# A helical minibinder against a Steinernema neddylation protein

The target was the defective in cullin neddylation protein from Steinernema, or possibly one domain of it. Its site was built from helices and loops, with small hydrophobic patches set among polar and acidic side chains.

Target sequence: MVVQGNKQQNSYFNKYSGRKDDNADGSKIGPNGVQAMLEDLKLDVTDRRVLILCALTNAETQCEFTYDELVGMMQENKLNTMTDLKKFLDSYNSEMDRDTDAFNKVYKFTFGYSRMLNSRNLTIEHAVQCWQALITKNYSLYPRWIDFVQNAKTRPRGITRDVWNMLPDLLSTTKTLADYDELGSWPSTFDDFIEYAREQAQ

Starting binder, 85 residues: MKEKEKELRSAKFLILYYYFQIEQRVAILKIQAKKIKKQIQKLKTPEDVEEIKESVEKFNENSKSLEALVKLLIKELKKAEDILK

In silico complex, binder last:
């Protein structure tokens, strides 16, 4: 795929690429460029819209955007300026709260994007940070899930893709501990979670 | 005191965030080093030399990114130090 942006798109990309403090040759936006870009967008790295940006550009590496990634996404969505990009991110962020497919796209992307390259799993610490950014709904069992992964004796050593992908389904369908479908096709980690949460309720 | 606690929590998040990025780059560099070693062991042709050069260039690119991330982490550590004063 050949990405050729227009003058505005290229100017936007070039504002953040080729920075001396990134040791960059202009082919991509490095870590300092990403920081500057987020500051201009008025986004904290904790903001869900940062993960939306990464997902929609299909970014390969954290703290980095290639020309094809950023300008390609802007071209696809007819975004020419920082203002266009900010409005697009805000709109998508709102859509995620009411459209499961929009949420799942960003949510499922985040696992592969956030895991260590030579690890199949997310660390607990990184998974918790990502959940804090991604999950805005008030799921009744969410606080207990976070407690489980951080503190339980039976807690997993890391978060698998299966556990990651299925957690929103668990939280949306399981309002109380009694609602848990023990015969469902859940990862065994969820059995451990429910057992832990039931013991804490005693 | 609430504002100071909020500032420190944000600083801790950024410190951990850049630490994870550093770990990711270290993992990439380890994999790339192993690939380069295998390529050297099988070196026979000019084309093999060219493949090794490409792999070394990719290694260098990630080394530069690692350096940038370390500097960002140091910057966030300085912010945390200032908050705790």
């Amino acid at each position: 795929m050949v990405v050729q942006g227009n003058k505005q798109q290229n100017s936007y990309f070039n504002k953040y690429s080729g920075r001396k403090d990134d040791n960059a040759d202009g082919s991509k936006i490095g870590p300092n460029g990403v920081q500057a870009m987020l500051e201009d967008l008025k986004l904290d790295v904790t903001d869900r819209r940062v993960l939306i940006l990464c997902a929609l550009t299909n970014a390969e590496t954290q703290c980095e955007f290639t020309y094809d990634e950023l300008v390609g996404m802007m071209q696809e969505n007819k975004l020419n300026t920082m203002t266009d990009l900010k409005k697009f991110l805000d709109s998508y962020n709102s859509e995620m709260d009411r459209d499961t497919d929009a949420f799942n796209k960003v949510y499922k992307f985040t696992f592969g994007y956030s895991r260590m390259l030579n690890s199949r799993n997310l660390t607990i610490e990184h998974a918790v940070q990502c959940w804090q950014a991604l999950i805005t709904k008030n799921y009744s069992l969410y606080p207990r899930w976070i407690d489980f992964v951080q503190n339980a004796k039976t807690r997993p050593r890391g978060i698998t893709r299966d556990v990651w992908n299925m957690l929103p389904d668990l939280l949306s369908t399981t309002k109380t501990l009694a609602d848990y479908d023990e015969l469902g096709s859940w990862p065994s980690t969820f059995d451990d979670f429910i057992e832990y949460a039931r013991e804490q309720a005693q | 005191m609430k504002e100071k606690e909020k500032e420190l929590r944000s600083a801790k998040f950024l410190i951990l965030y850049y630490y994870f990025q550093i770990e990711q780059r270290v993992a990439i560099l380890k994999i790339q080093a192993k690939k380069i070693k295998k390529q050297i062991q099988k070196l026979k042709t000019p084309e093999d030399v060219e493949e090794i050069k490409e792999s070394v260039e990719k290694f260098n690119e990630n080394s530069k990114s690692l350096e940038a991330l370390v500097k960002l982490l140091i910057k966030e550590l300085k912010k945390a130090e200032d908050i705790l004063k």

Binder helix 1 ran past target Val45, Gln62 and Gln129 toward Leu117, while helix 2 lay over target Pro31. Structures and binding changes were computed rather than measured, each outcome reflecting how favorably a variant's interface was modelled. Every mutant was made from, and compared with, the best binder so far, called the template.

## Helix 2 at target Pro31

In the starting binder, Leu69 rested against target Pro31 and Cys63, and Leu72 against Pro31 and Asn32. With Leu69Tyr + Leu72Ile, predicted binding was reduced. The mutant could not be placed reliably on the target, so its contacts offered no explanation. Tyrosine may have been too bulky, or the branched isoleucine a poor fit.

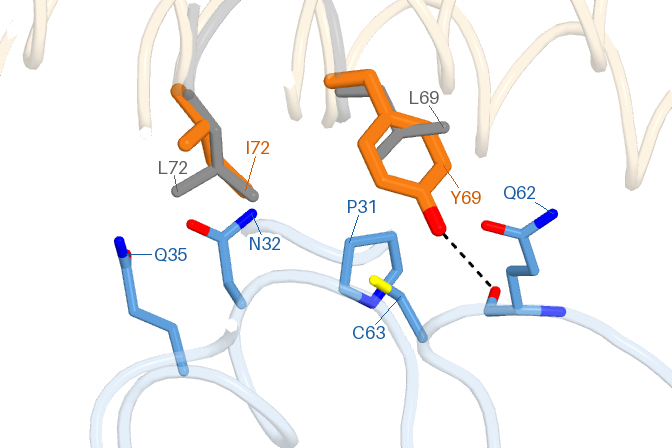
Leu69Tyr + Leu72Ile near target Pro31, Asn32 and Cys63, with old side chains gray, new ones orange and target residues blue. Dashes in these pictures mark polar contacts in a single prediction; the discussion ignores those that don't recur across predictions.

Ala68Asn + Leu72Phe changed Leu72 again, together with an alanine that also lay against target Pro31. Predicted affinity decreased sharply, and again no dependable binding mode emerged. Both replacements added bulk near the proline, but this pair alone could not show which was responsible.

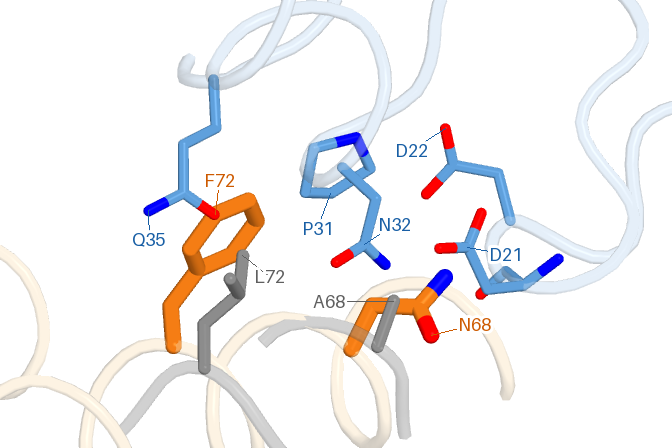
Ala68Asn + Leu72Phe beside target Asp22, Pro31 and Asn32.

## The flanks of both helices

Phe13Val + Phe20Tyr altered the phenylalanines on helix 1. Phe13 had touched target Val45, Thr46 and Gln129, and Phe20 had covered Glu125 and His126. Predicted binding was essentially unchanged. Val13 only grazed Thr46, whereas Tyr20 kept the old ring's partners, reached Gln129 and hydrogen-bonded to Glu125. Binder Gln24 also settled against target Gln62. Gains and losses may have cancelled, and the template stayed.

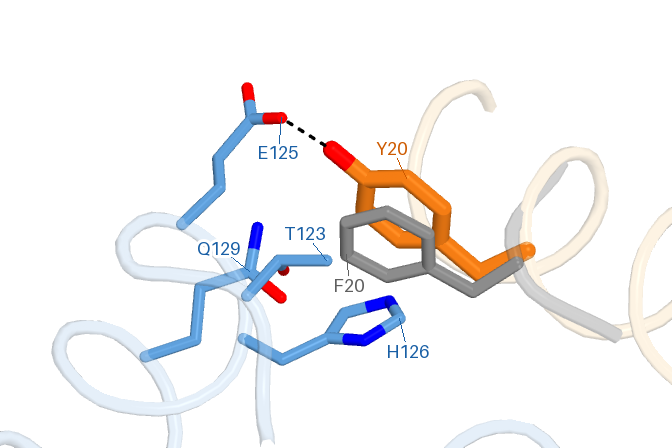
Phe20Tyr with target Glu125, His126 and Gln129.

Tyr18His + Glu61Pro replaced a tyrosine hydrogen-bonded to target Gln35 and a glutamate that brushed target Lys28. This mutant underperformed in silico. Its placement was too uncertain for contacts to be read. Histidine might not reach Gln35, and proline, lacking a backbone NH, could have disturbed helix 2.

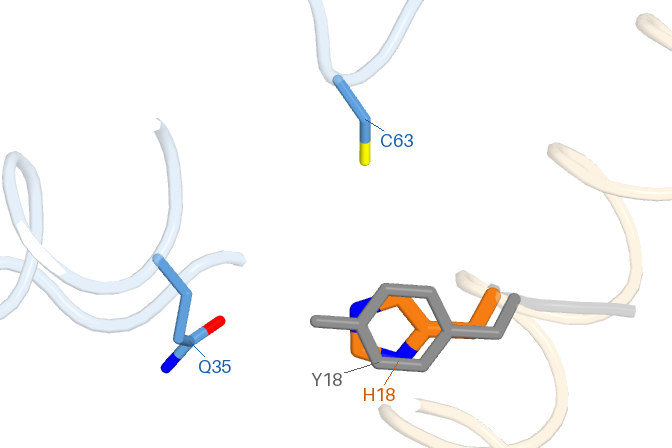
Tyr18His near target Gln35 and Cys63.

In Gln24Asn + Leu72Phe, the glutamine had skimmed target Thr61, Gln62, Tyr113, Arg115 and Met116, and the leucine had sat on Pro31 and Asn32. Predicted binding improved, and this became the template. Asn24 remained loosely engaged, while Phe72 kept the leucine's contacts and extended to target Gln35. On helix 1, Phe13 and Phe20 drew closer to the helix carrying target Gln129, though Leu14 left target Val45 and Tyr17 left Cys63.

The broader ring plausibly covered the Pro31 patch better, but neither mutation was tested alone. Since Phe72 could be accommodated here, Asn68 became the likelier culprit in the earlier pairing.

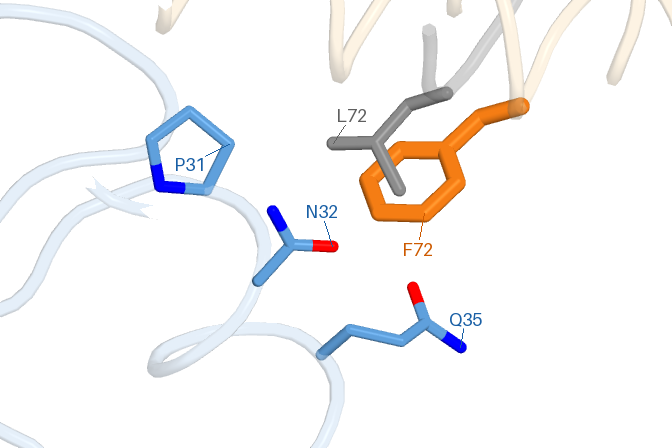
Leu72Phe against target Pro31, Asn32 and Gln35.

Binder Ser10 had no consistent partner on the target. Ser10Gln was predicted to be tolerated, without benefit, and was not kept. The longer side chain just reached target Asp44, probably too glancing a contact to matter.

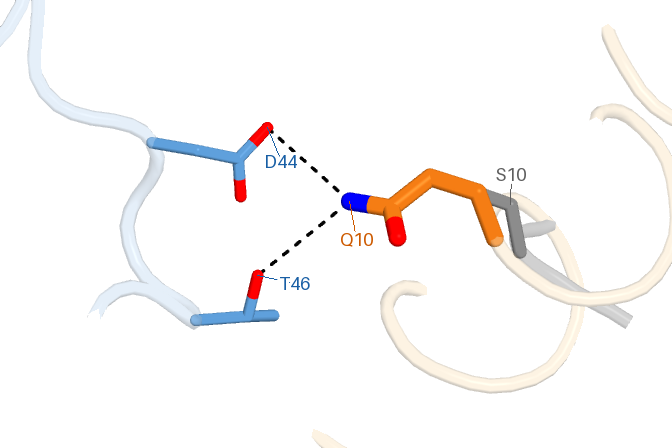
Ser10Gln near target Asp44 and Thr46.

Glu61Leu + Ser65Pro returned to helix 2. In this template, Glu61 lay against target Asn23 and formed a salt bridge with Lys28, despite the nearby negative charge of Asp25. Ser65 touched target Pro31. The pair was predicted to weaken binding greatly. Leu61 merely brushed Asn23 and Asp25, Pro65 stayed on Pro31, and binder Ala27 picked up target Leu117. The lost salt bridge, a proline inside the helix, or both could account for the drop.

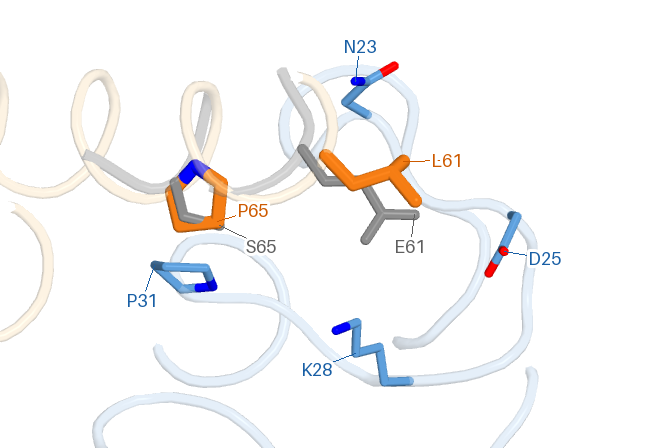
Glu61Leu + Ser65Pro with target Asn23, Asp25, Lys28 and Pro31.

Asn60Ser shortened a neighboring residue that had only skimmed target Asn23. Predicted affinity held steady, so the template stood. The serine made no lasting contact, suggesting that the original one had contributed little.

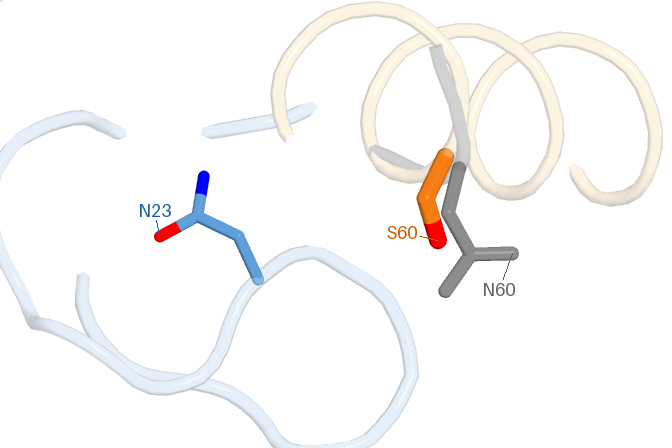
Asn60Ser beside target Asn23.

## The polar rim

Phe13Arg put a charge where the ring had leaned on target Thr46, Gln129 and Gln132, with a backbone hydrogen bond to Gln129. The mutant outperformed the template in silico and replaced it. Arg13 kept the backbone bond but lost the ring's packing, and binder Tyr17 regained target Cys63. These contacts did not readily explain the gain. A flexible, polar side chain may simply suit this glutamine-rich edge, and the valine mutant had already hinted that the ring was dispensable.

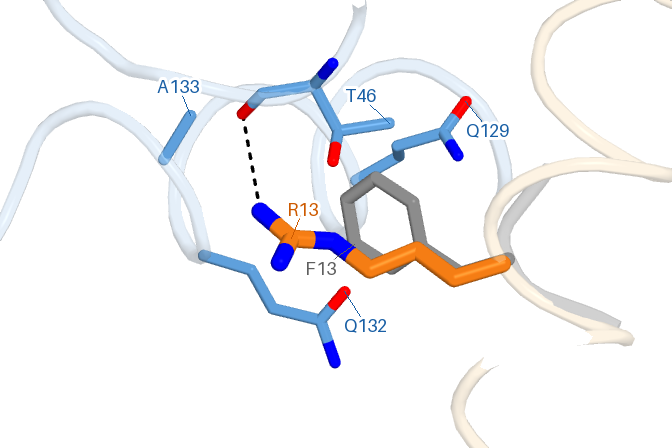
Phe13Arg among target Thr46, Gln129, Gln132 and Ala133.

Tyr18Phe + Ala68Arg removed the hydroxyl that bonded to target Gln35 and enlarged an alanine now only lightly touching Pro31 and Asn32. The combination was predicted to be severely damaging. Phe18 hardly met Gln35. Arg68 looked well connected, touching target Pro31, hydrogen-bonding to the backbone of Asp21 and Asp22, and forming a salt bridge with Asp22. However, binder Glu61 lost its packing against target Asn23 and Lys28. The arginine may have nudged helix 2 aside, or the tyrosine's bond may have been worth more than the new ones.

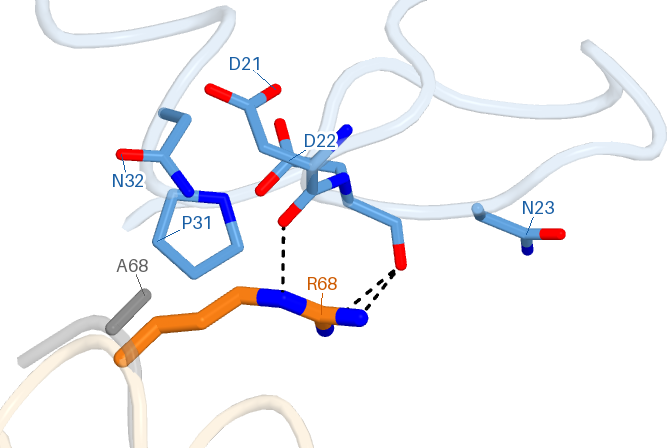
Ala68Arg with target Asp21, Asp22 and Pro31.

Lys64Ala trimmed a lysine that had rested on target Asn23. It left predicted binding where it was and was not adopted. Ala64 still met Asn23 and also touched Asp22, so the lysine's length and charge seemed unnecessary, even beside this acidic stretch.

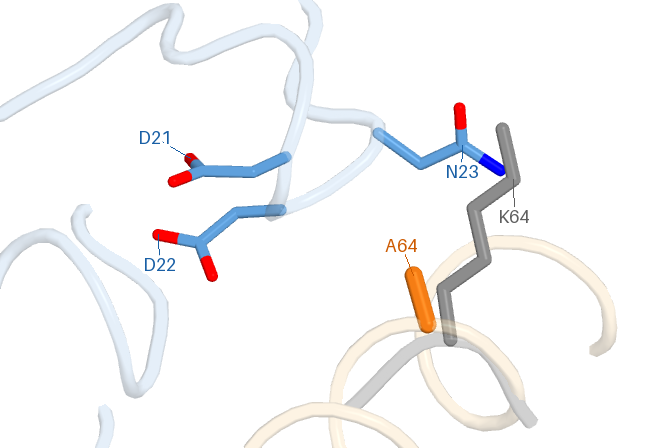
Lys64Ala near target Asp21, Asp22 and Asn23.

Arg25His + Glu61Phe changed residues on both helices. Arg25 had hydrogen-bonded to the backbone of target Gln62 and paired with Glu64, while Glu61 had touched target Asn23 and paired with Lys28. Predicted affinity fell steeply. His25 made only faint contact with Gln62, Phe61 lay against target Ala24 and Lys28, and binder Leu69 lost target Cys63. Aromatic packing apparently could not replace the salt bridges, although their separate contributions remained unknown.

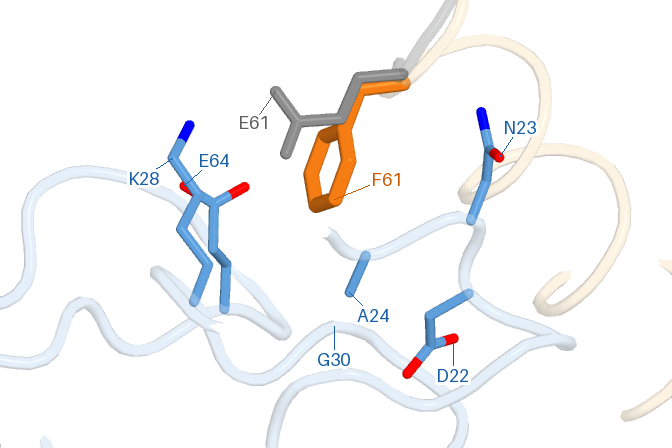
Glu61Phe with target Asn23, Ala24 and Lys28.

## Helix 1 from target Val45 to Leu117

Gln21Phe + Lys64Ala combined the lysine truncation beside target Asn23 with a change to Gln21, which had contacted target Gln62 and Cys63 and hydrogen-bonded to the former. Predicted binding improved greatly, and both mutations entered the template.

Phe21 gave up the hydrogen bond, kept both neighbors and reached target Val45, while Ala64 only brushed Asp21, Asp22 and Asn23. Binder Arg13 now bonded to target Gln129 through its side chain instead of its backbone and touched Gln132, and Leu14 met target Asp44. Binder Tyr17 lost target Cys63, and Glu61 eased off Asn23. Because Lys64Ala alone had been neutral on the same template, Phe21 probably supplied the gain by filling the hydrophobic space between Val45 and Cys63.

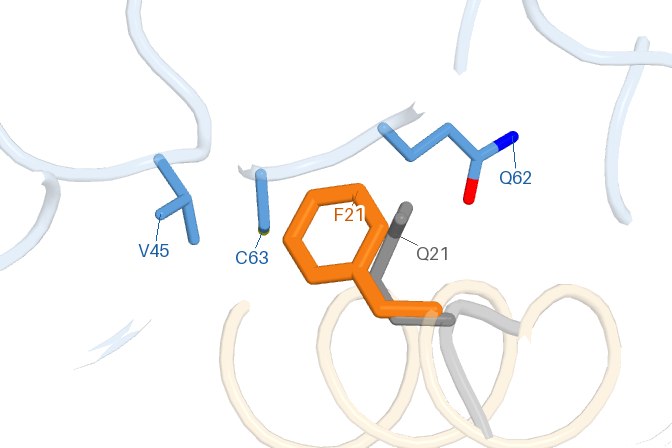
Gln21Phe among target Val45, Gln62 and Cys63.

Tyr17Leu + Phe20Leu exchanged neighboring rings for aliphatic side chains. Tyr17 had covered target Val45, Thr46 and Gln129 and bonded to the Gln129 backbone, and Phe20 had spanned Glu125, His126 and Gln129. The pair was predicted to weaken binding. Leu17 retained Val45 and Thr46, and Leu20 only His126. Binder Arg13 reverted to its backbone bond and released target Gln132, while Leu14 left Asp44. The leucines were probably too short to maintain the grip around Gln129.

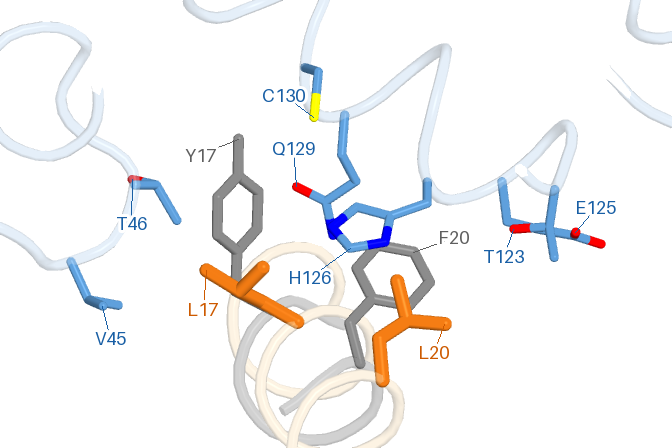
Tyr17Leu + Phe20Leu with target Val45, Thr46, Glu125, His126 and Gln129.

Phe21Glu placed a carboxylate where the ring had joined target Val45, Gln62 and Cys63. The mutant underperformed badly in silico. Glu21 kept Gln62 and Cys63 but lost Val45, and binder Arg13 and Leu16 loosened their hold around target Gln129. New contacts from binder Tyr17 to target Cys63 and from Asn24 to Gln62 did not compensate. This single mutation supported the inference that the spot favors a hydrophobic ring, and partly burying a charge probably added to the cost.

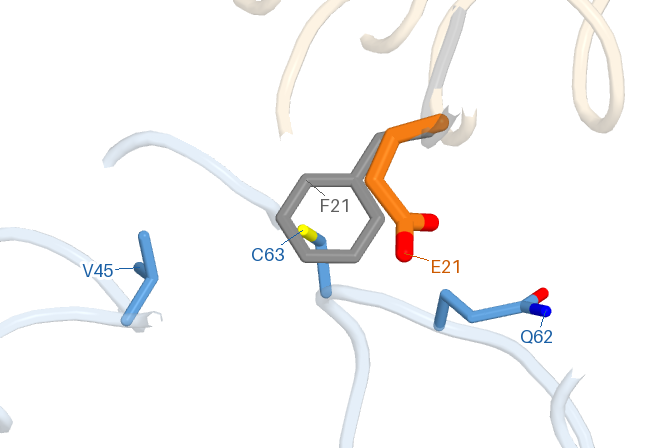
Phe21Glu with target Val45, Gln62 and Cys63.

Asn24Leu + Ile28Phe lay farther along the helix, where Asn24 now rested on target Gln62 and Ile28 on Leu117. Predicted binding was much reduced. Leu24 added target Met116, Phe28 stayed on Leu117, and binder Glu23 gained a hydrogen bond to target His126, but Arg13 lost its bond to Gln129. The contacts explained little of so large a decline, though extra bulk at this end might have shifted the helix.

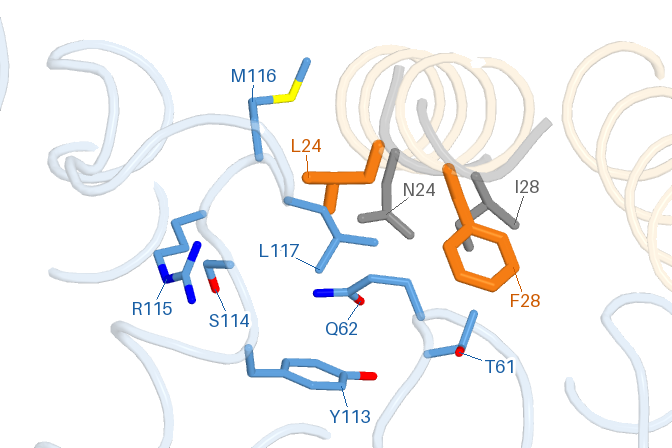
Asn24Leu + Ile28Phe near target Gln62, Met116 and Leu117.

Ala27Leu + Ser65Ala changed an alanine that grazed target Met116 and Leu117 and the serine lying on target Pro31. Predicted affinity did not move appreciably, and neither mutation was kept. Leu27 made fuller contact with Met116 and Leu117 and reached Asn118, while Ala65 stayed on Pro31. More hydrophobic contact at this edge seemed to offer little, and the serine hydroxyl appeared dispensable.

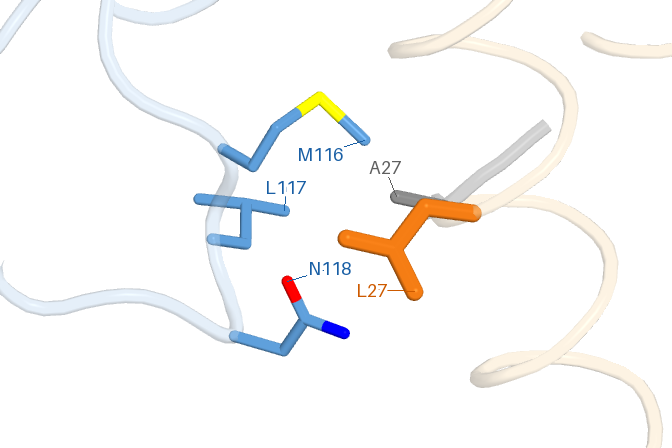
Ala27Leu against target Met116, Leu117 and Asn118.

## The interface as a whole

The best design carried Phe13Arg + Gln21Phe + Gln24Asn + Lys64Ala + Leu72Phe. It far outperformed the starting binder in silico, and its interface was modelled with confidence.

Final binder: MKEKEKELRSAKRLILYYYFFIENRVAILKIQAKKIKKQIQKLKTPEDVEEIKESVEKFNENSASLEALVKFLIKELKKAEDILK

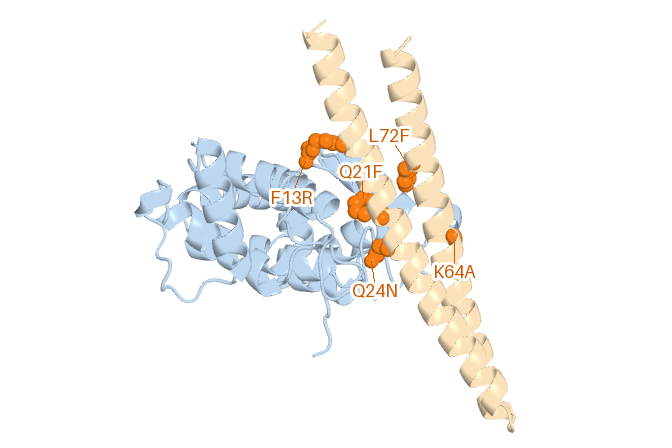
The final complex, with the target pale blue, the binder pale orange and side chains that differ from the start shown as orange spheres.

The predictions favored an aromatic center on binder helix 1. The clearest preference was for Phe21, bridging target Val45 and Cys63, with Tyr17 and Phe20 reaching toward target Gln129. Beside them, arginine was preferred to phenylalanine at binder position 13. On helix 2, the favored arrangement set Leu69 and Phe72 around target Pro31, with small residues at binder positions 65 and 68.

The predictions also favored retaining the polar links from binder Tyr18 to target Gln35, Arg25 to target Gln62 and Glu64, and Glu61 to target Lys28, although these were only ever changed in pairs of mutations. Binder positions 10, 27, 60 and 64 appeared permissive.

The firmest thing to avoid was an acidic residue at binder position 21. Paired mutations also argued against prolines in helix 2, larger residues at 68, leucines at 17 and 20, and added bulk at 24 and 28. Extra contacts around the rim did not reliably raise predicted affinity, whereas covering the target's Val45 and Cys63 patch with the polar links intact gave the largest predicted gain.